# A minibinder for the conjugal transfer protein TraA

## The covered surface

The part of TraA (a conjugal transfer protein from Bacteroidota) covered by this binder was a greasy helical patch with charged edges. Leu60, Ile63, Met64, Ala73, Met74 and Tyr77 formed its middle. Arg56 and Glu57 lay at one end, Lys70, Lys82 and Lys83 added positive charge, and Ile87, Ile88 and Tyr102 offered a further, mostly nonpolar area.

Target sequence: METRKKTLKISFSTPKGGVGKSTMTVLLASALHYRLGFNVLVMDCDFPQHSLANMRERDLKTIMQNDYHKRAAMKLYQSINKKAYPIISCKAEDALSKALEYVEQSAIEPDVIFFDLPGTANTKGVLTTLRTMDFIFSPITADRLVMESTLSFTKAFLGLPETDERNKEQKMWLFWNQVDGREKTGIYEVYQSVISGLDLSVMSSRIMDSKRFRKETDDTPNSVFRSSLLPAEPLLMKTTRLDMFVEEFLKIVNL

The binder was a 65-residue minibinder with three helices. Its first helix and the loop after it made most of the contacts: Phe8, Phe10, Leu11, Met12 and Phe14 lay on the greasy patch, Glu7 paired with the target's Lys70, and Asp19 paired with its Arg56.

Starting sequence: MREEIREFLFLMSFINPEDFSEATIEEMIELLEKMKDEDLDEDDEALLDDLLEELRRARRRRRRR

Computed backbone of the complex, before any changes:
């Protein structure tokens, strides 16, 4: 395999569902594509649910039915002079080949391809595709069961045979999600020590818990946060600490 | 309303038809075909025709590609 064009293949992944991987994918894809000048492709591989493809259809309805969102979209697309990023649905085992096929036929090559894989990496097809990623970002929380399962999966994944052993540890990054500002730093420090003792990479940025991450739709009448057709508003990125997360993300993947 | 149709056509021009299911593409084609019955100015009618052609191409690619 040869990637002369530097297109990055990135996934948000976790052994347990419900920790926001698809939401993170959309938030990052929309920020990179609509605000930061990158070209993004999204592969929706959560078959048969296809959460991101369904979100795109709901997001269009929201823009057509909500005046604030419609005005934001009109202003955005008049200024950026490019289309919304594509979302291509497929099975996890077909994801890489389908992405490359799309890129070959596209007039614009993406800088980043996000792969939204199923929440469990327990099938051969999901694991095989996950191993082709350039970077994998895995959320962790202060929940003991989530932490234990995530660390167990991370160690097992890093122990698998790899085509390029030099970069294996650099590909996998943990990050704190759903941080509760009322929790004492002691528990985070204990887990940070455990993670460091295992030689695992952890992002410095911590994403604050917010009800905005748990909503099924972005139906707030006077703000945009989670949309596949619009970037999150800068103030909302700041209050959730996603602005710092994106900055660190860009440094890690060298964009 | 004529202004609402214009806004819809503008936004649709920036969305990739490949993002949608074949069923949704069919609904969009049907909606745009019904909009041709409205009294649109020349610029809006041209944009509508361009969008219809793009959606029809996407439908063909989705069925046989």
């Amino acid at each position: 395999m040869e990637t002369r064009k530097k297109t990055l293949k990135i996934s948000f992944s976790t052994p347990k569902g419900g920790v926001g991987k698809s939401t993170m994918t959309v938030l990052l894809a929309s920020a990179l594509h609509y605000r930061l000048g990158f070209n993004v492709l999204v592969m929706d591989c959560d078959f048969p649910q296809h959460s991101l493809a369904n979100m795109r259809e709901r997001d269009l309805k929201t823009i057509m039915q909500n005046d604030y969102h419609k005005r934001a979209a009109m202003k955005l697309y008049q200024s950026i002079n490019k289309k919304a990023y594509p979302i291509i649905s497929c099975k996890a085992e077909d994801a890489l080949s389908k992405a490359l096929e799309y890129v070959e036929q596209s007039a614009i090559e993406p800088d980043v391809i996000f792969f939204d894989l199923p929440g469990t990496a327990n099938t051969k097809g999901v694991l095989t595709t996950l191993r082709t990623m350039d970077f994998i970002f895995s959320p962790i929380t202060a929940d003991r069961l989530v932490m234990e399962s995530t660390l167990s999966f991370t160690k097992a994944f890093l122990g698998l045979p790899e085509t390029d052993e030099r970069n294996k540890e650099q590909k996998m990054w943990l990050f704190w999600n759903q941080v509760d500002g009322r929790e004492k730093t002691g528990i985070y420090e204990v887990y940070q020590s455990v993670i460091s003792g295992l030689d695992l990479s952890v992002m410095s940025s911590r994403i604050m818990d917010s009800k905005r991450f748990r909503k099924e739709t972005d139906d707030t009448p006077n703000s945009v946060f989670r949309s596949s057709l619009l970037p999150a508003e800068p103030l909302l990125m700041k209050t959730t600490r996603l602005d710092m997360f994106v900055e660190e993300f860009l440094k890690i993947v060298n964009l | 309303m004529r202004e609402e149709i214009r806004e819809f056509l503008f936004l649709m021009s920036f969305i990739n038809p490949e993002d949608f299911s074949e069923a949704t593409i069919e609904e969009m084609i049907e909606l745009l075909e019904k909009m041709k019955d409205e009294d649109l100015d020349e610029d809006d009618e041209a944009l509508l025709d361009d969008l219809l052609e793009e959606l029809r191409r996407a439908r063909r690619r989705r069925r046989r590609r």

All structures were modelled, and changes in binding were judged from a structure predictor's view of the interface, never at the bench.

## The loop after helix 1 and the Lys83 edge

The first design carried E18K/E54F. In the starting sequence, loop residue Glu18 lightly touched the target's Ile87 and Ile88, while Glu54, on helix 3, formed a salt bridge with its Lys83. The pair is expected to be a weaker binder, so the parent sequence stayed as it was. The model did not settle on a trustworthy placement, so the new contacts can't be read. Losing the negative charge opposite Lys83 may have contributed, but the two replacements were not separated.

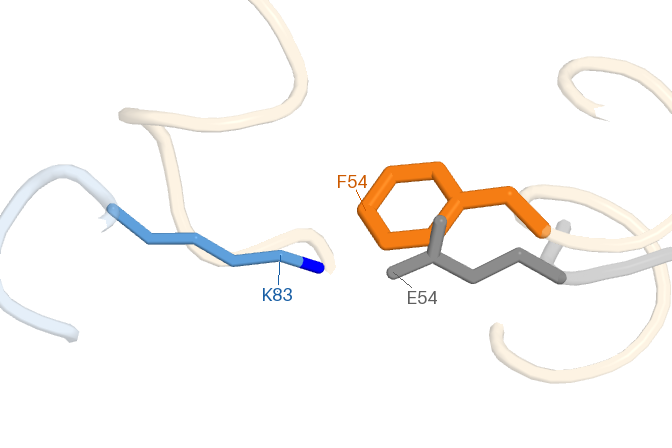
E54F near the target's Lys83, with the variant laid onto the earlier design's pose; the old side chain is gray, the new one orange and the target's residues blue. The close-ups each come from a single predicted structure, whose polar contacts are dashed; the text counts only contacts that most of the models share.

Next came F10Y/D19S. Phe10, on helix 1, packed against the target's Met74, Tyr77 and Gln78. Asp19, in the loop, held Arg56 through a salt bridge, touched Pro86 and hydrogen-bonded to the backbone of Ile87. Together the replacements are predicted to be harmless, with no real gain, and the parent sequence was kept. Tyr10 still packed on Met74 and added a hydrogen bond to Gln78, while Ser19 kept the bond to Ile87's backbone. These retained contacts probably made up for the lost salt bridge.

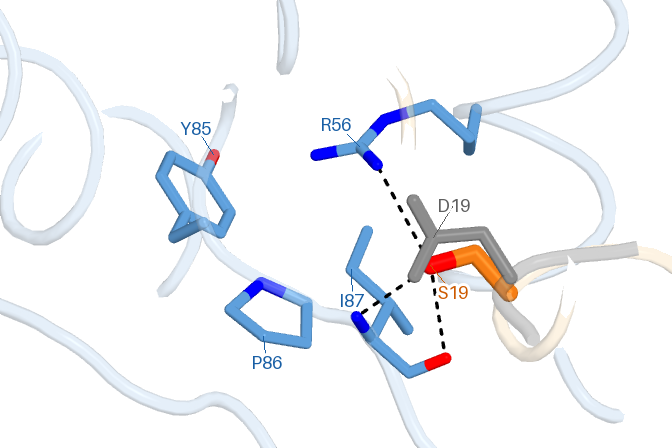
D19S beside the target's Arg56, Tyr85, Pro86 and Ile87.

F20L was a single replacement in the same loop, where Phe20 had packed on the target's Arg56, Glu57 and Leu60. It is predicted to be helpful, and it became part of the parent sequence. Leu20 made only light contact with Glu57 and Leu60, although the binder's Phe14 now also reached Lys82. The contact list does not explain why fewer contacts at position 20 came with a better prediction.

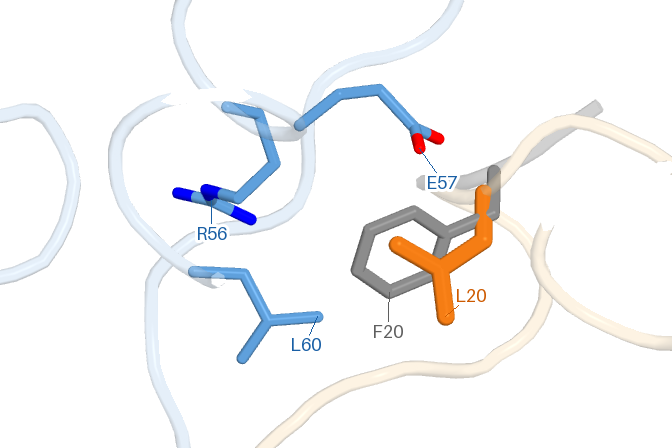
F20L beside the target's Arg56, Glu57 and Leu60.

The design with I15M/L20R changed two neighbors of the target's Leu60. Ile15 packed on Leu60 and Leu229, and Leu20 lightly touched Glu57 and Leu60. The outcome was about level with the parent sequence, which was not changed. Met15 kept both of its predecessor's contacts and added Tyr77, and Arg20 still packed on Leu60. Both new side chains were long enough to hold on to that leucine, which may be why the swap was tolerated.

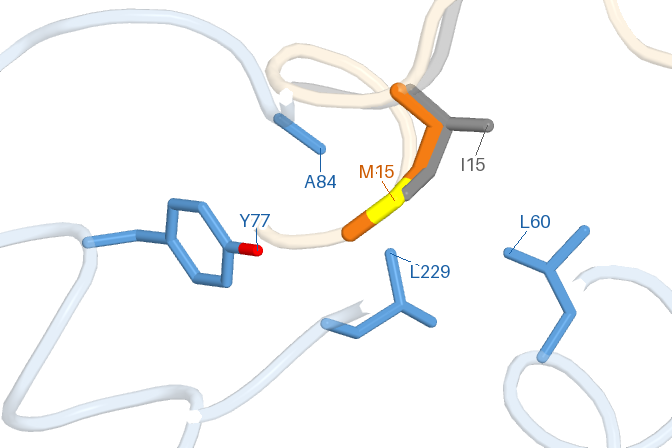
I15M beside the target's Leu60, Tyr77, Ala84 and Leu229.

D19S then returned, now beside Leu20 and paired with R61E. Asp19 again had its salt bridge with the target's Arg56 and its bond to the backbone of Ile87, whereas Arg61, near the end of helix 3, had no steady target contact. This design is expected to be a stronger binder, and both replacements were carried forward. Ser19 kept the backbone bond and the packing on Ile87 but lost the salt bridge, and Glu61 touched nothing steadily. The contacts do not account for the gain, nor do they show which replacement brought it.

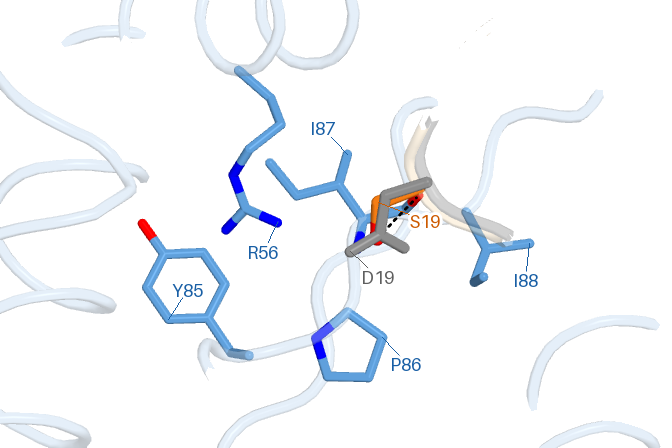
D19S beside the target's Arg56, Tyr85, Pro86, Ile87 and Ile88.

## Helix 1 against Tyr77, and the Tyr102 side

F10H/E18Y altered Phe10, still packed on the target's Met74, Tyr77 and Gln78, and Glu18, which by now hydrogen-bonded to Tyr102. The combination is predicted to be severely harmful, and it was dropped. His10 only grazed Met74, and Tyr18 made light contact with Ile87, Ile88 and Tyr102. Histidine is smaller and more polar than phenylalanine, so it probably suited this greasy surface poorly, though Tyr18 may share the blame.

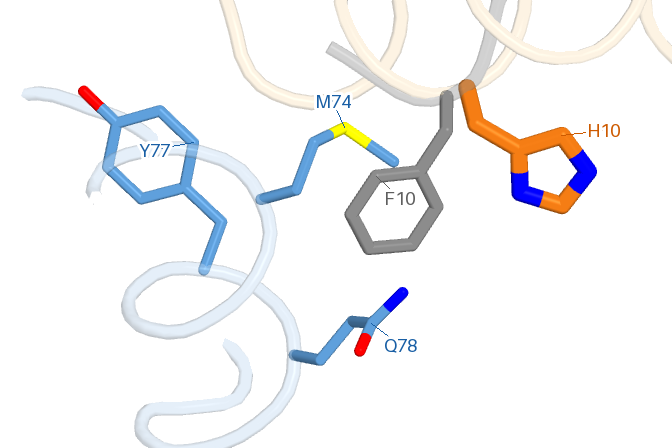
F10H beside the target's Met74, Tyr77 and Gln78.

With S13W/E18F, two bulky aromatic side chains came in at once. Ser13 had lightly touched the target's Lys83, and Glu18 had its hydrogen bond to Tyr102. A weaker binder is expected, and the parent sequence stood. Trp13's backbone now bonded to Lys83 and Phe18 packed on Tyr102, but the binder's Thr24 lost its packing on Glu57. The added bulk may have disturbed the fit; the contacts do not say which replacement mattered.

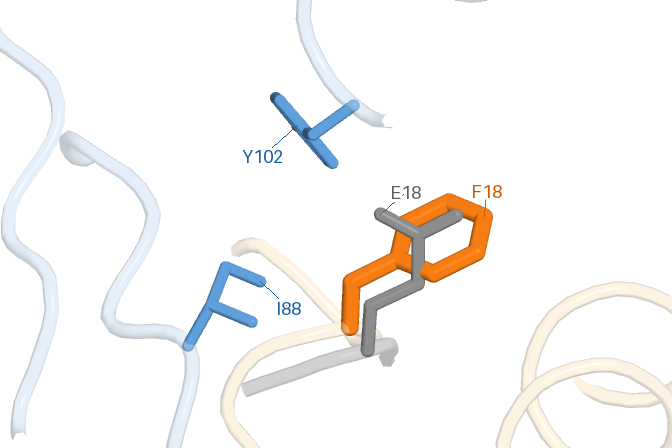
E18F beside the target's Ile88 and Tyr102.

F14G tested one position alone. Phe14 packed on the target's Tyr77, Lys82 and Lys83, and its backbone bonded to that of Ala84. Removing the side chain is predicted to be harmful, and the replacement was not kept. Gly14 held the backbone bond but nothing else, so the lost side-chain packing, particularly on Tyr77, is the likely reason.

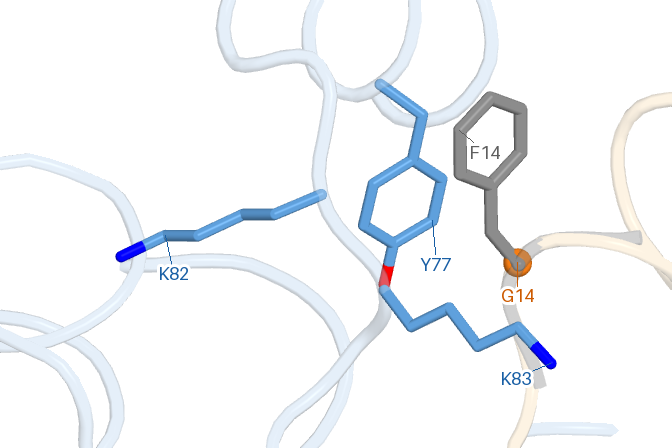
F14G beside the target's Tyr77, Lys82 and Lys83.

## The Lys83 edge and the Glu57–Leu60 end

E54D kept the negative charge of Glu54, which paired with the target's Lys83, but on a shorter side chain. The replacement is predicted to be harmless; it gave no advantage, and the parent sequence remained. Asp54 had no steady contact, probably because it was too short to reach, and the binder's Leu11 lost its packing on Met64. The prediction therefore did not seem to depend on this salt bridge.

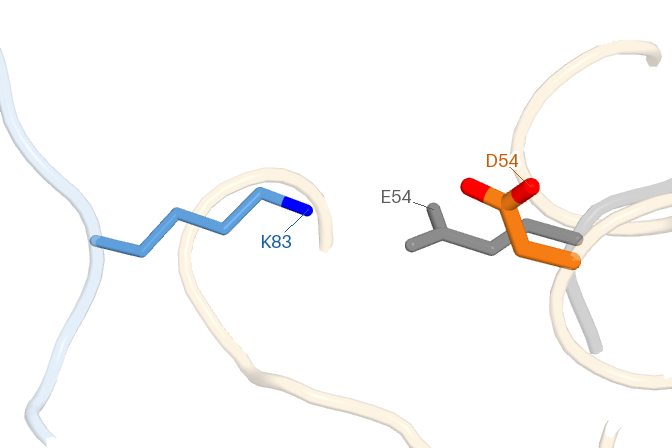
E54D near the target's Lys83.

L20D/T24Y changed both Leu20, lightly touching the target's Glu57 and Leu60, and Thr24, which packed on and hydrogen-bonded to Glu57 from helix 2. This design is expected to be a far weaker binder, and neither replacement was retained. Asp20 only brushed Arg56, Tyr24 moved onto Leu60, and the backbone bond from the binder's Ser21 to Glu57 disappeared. A short acid suits neither Leu60 nor the like-charged Glu57, but the loss of Thr24's bond could matter as much.

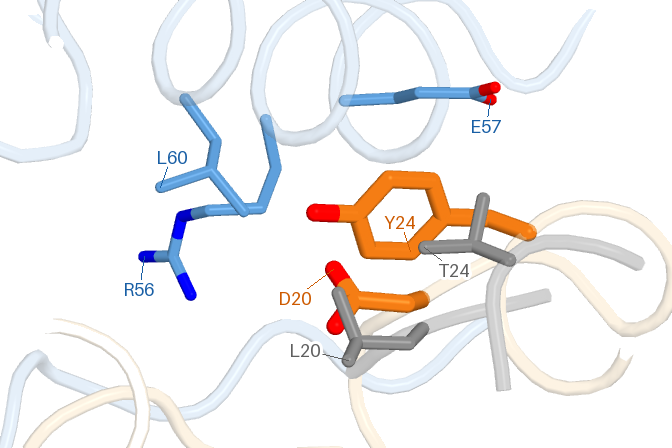
L20D and T24Y beside the target's Arg56, Glu57 and Leu60.

L20A/A58V returned to the same loop position, Leu20, and added a change at Ala58, a helix 3 residue with no steady target contact. The pair is predicted to be harmful, and the parent sequence was unchanged. Ala20 touched Glu57 lightly and no longer reached Leu60, while Val58 remained without contact. The smaller side chain at position 20 is the likelier cause, though A58V was not tested alone.

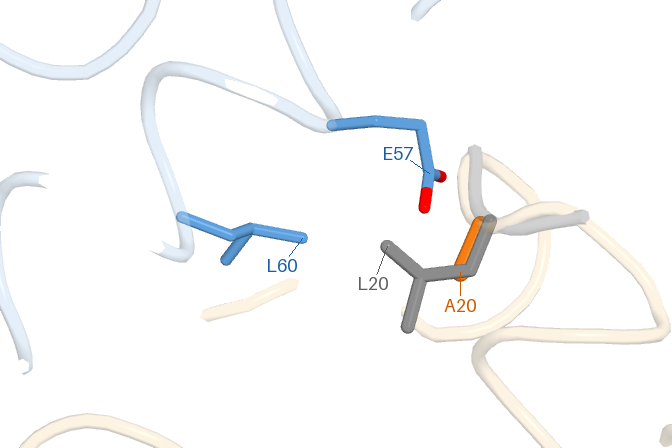
L20A beside the target's Glu57 and Leu60.

## Around Tyr77 and Ile88

F14K/E18V replaced Phe14, on the target's Tyr77, Lys82 and Lys83, and Glu18, bonded to Tyr102. It is expected to be a stronger binder, and both replacements entered the parent sequence. Lys14 kept the packing on Tyr77 and the backbone bond to Ala84 but let go of the two lysines. Val18 packed on Ile88 and Tyr102, and the binder's Ser19 gained a hydrogen bond to Arg56. A nonpolar side chain probably suited Ile88 better than an acid did, yet the gain can't be divided between the two.

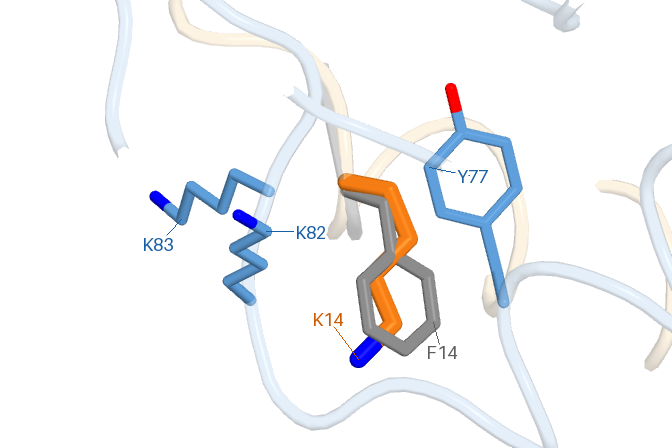
F14K beside the target's Tyr77, Lys82 and Lys83.

K14R exchanged one long, positively charged side chain for another at the position packed on the target's Tyr77. It is predicted to be harmless, neither better nor worse, and Lys14 was kept. Arg14 reproduced the contacts with Tyr77 and Ala84, as its similar length and equal charge would suggest.

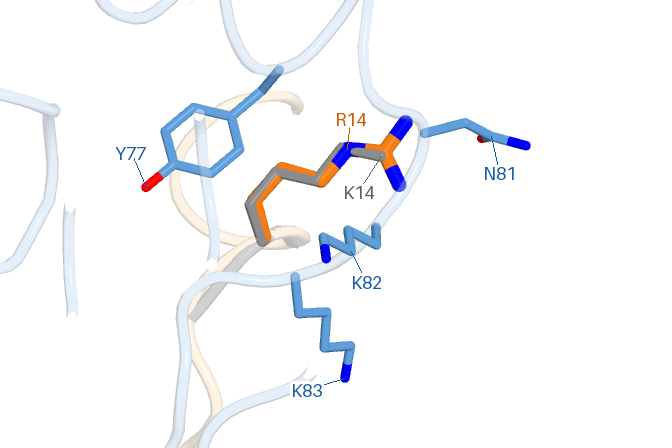
K14R beside the target's Tyr77, Asn81, Lys82 and Lys83.

K14R/I15A combined that exchange with the loss of Ile15, which packed on the target's Leu60 and Leu229. The design is expected to be a weaker binder and was set aside. Ala15 lost both packing contacts, although its backbone bonded to Arg56, and the binder's Asn16 moved from Tyr102 to Lys83 and Ala84. Since K14R alone had been harmless, the shortened side chain at position 15 is the probable cause.

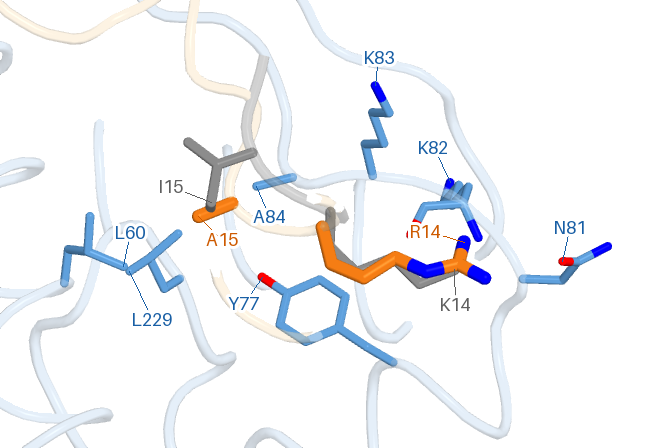
K14R and I15A beside the target's Leu60, Tyr77, Asn81, Lys82, Lys83, Ala84 and Leu229.

V18A/E45R trimmed Val18, which packed on the target's Ile88 and Tyr102, and changed Glu45, a helix 3 residue with no steady contact. The result was predicted to be harmless, and the parent sequence was kept. Ala18 touched Ile87, Ile88 and Tyr102 only lightly, Ser19 lost its bond to Arg56, and Arg45 stayed out of contact. A small nonpolar side chain may be enough at position 18.

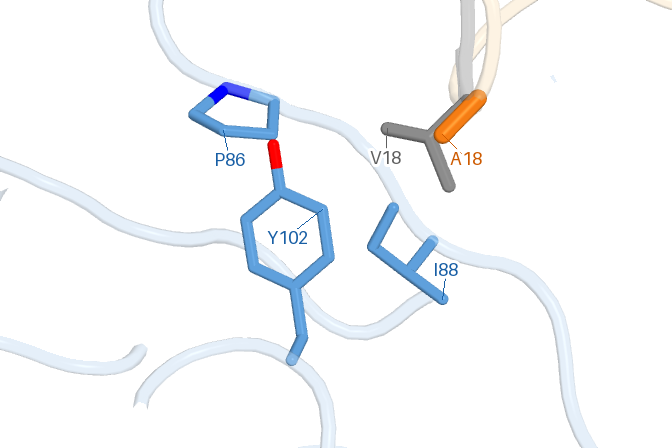
V18A beside the target's Pro86, Ile88 and Tyr102.

## The Met64 patch, Lys70 and Arg56

F8I/S19W changed Phe8, packed on the target's Met64, and Ser19, which bonded to Arg56 and to the backbone of Ile87. Little difference in binding is expected, and the parent sequence was not replaced. Ile8 stayed on Met64. Trp19 gave up both hydrogen bonds and packed on Ile88, while the binder's Met28 newly reached Leu60 and its Asn16 lost Tyr102. New packing may have offset the lost bonds.

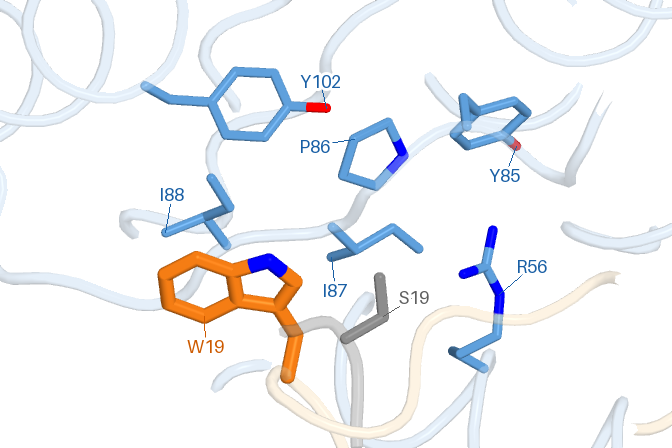
S19W beside the target's Arg56, Tyr85, Pro86, Ile87, Ile88 and Tyr102.

E7R/S19A altered Glu7, which formed a salt bridge with the target's Lys70 and packed on Met74, together with Ser19 and its two hydrogen bonds. The pair is predicted to be severely harmful, and the parent sequence stayed. Arg7 still packed on Met74, but its positive charge now faced a lysine. Ala19 packed on Arg56 and Ile87 without either bond. Trp19 had also lacked those bonds without harm, so the reversed charge is the stronger suspect, though not a proven one.

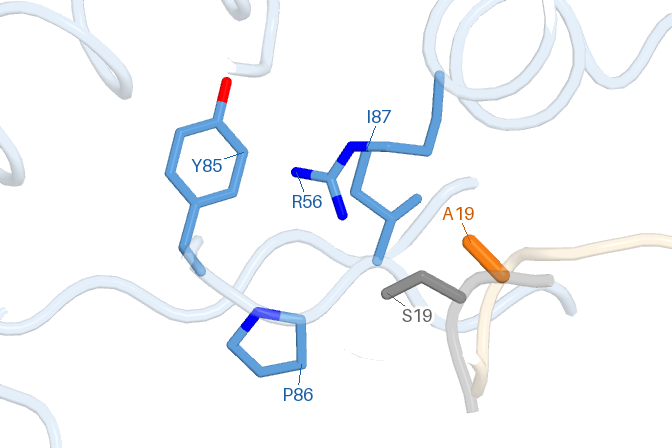
S19A beside the target's Arg56, Tyr85, Pro86 and Ile87.

## The final design

The best design combined F14K, E18V, D19S, F20L and R61E, and is expected to be a much stronger binder than the starting sequence. The model placed its interface with confidence.

Final sequence: MREEIREFLFLMSKINPVSLSEATIEEMIELLEKMKDEDLDEDDEALLDDLLEELRRARRERRRR

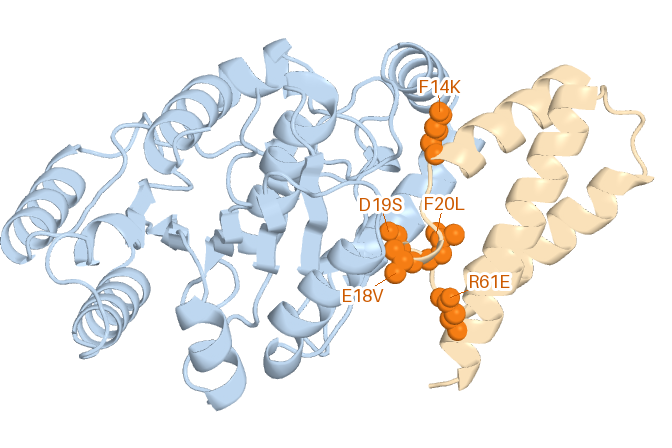
The whole final complex, with the target in pale blue, the binder in pale orange and the side chains that differ from the start as orange spheres.

## What this target wants from a binder

The predictions favored a mostly nonpolar first helix on the Met64–Met74–Tyr77 patch. Position 8 accepted phenylalanine or isoleucine. Position 10 seemed to want a large aromatic side chain, with histidine a poor candidate. Position 14 needed a side chain that reached Tyr77: phenylalanine, lysine and arginine all did, and glycine did not. Position 7 was best left acidic, opposite Lys70.

In the loop, position 15 favored a sizable nonpolar side chain, isoleucine or methionine, on Leu60 and Leu229; alanine looked too small. Leucine was the best choice seen at position 20, where arginine was tolerated and alanine and aspartate appeared in poorer designs. Position 18 seemed to suit a small nonpolar residue near Ile88 and Tyr102, though it was never changed alone. Serine served well at position 19, but the evidence there also came from paired replacements.

Salt bridges were not equally valuable: the one from Glu54 to Lys83 could be lost without predicted harm. The things to avoid were short side chains over Leu60 or Tyr77 and, probably, positive charge facing Lys70.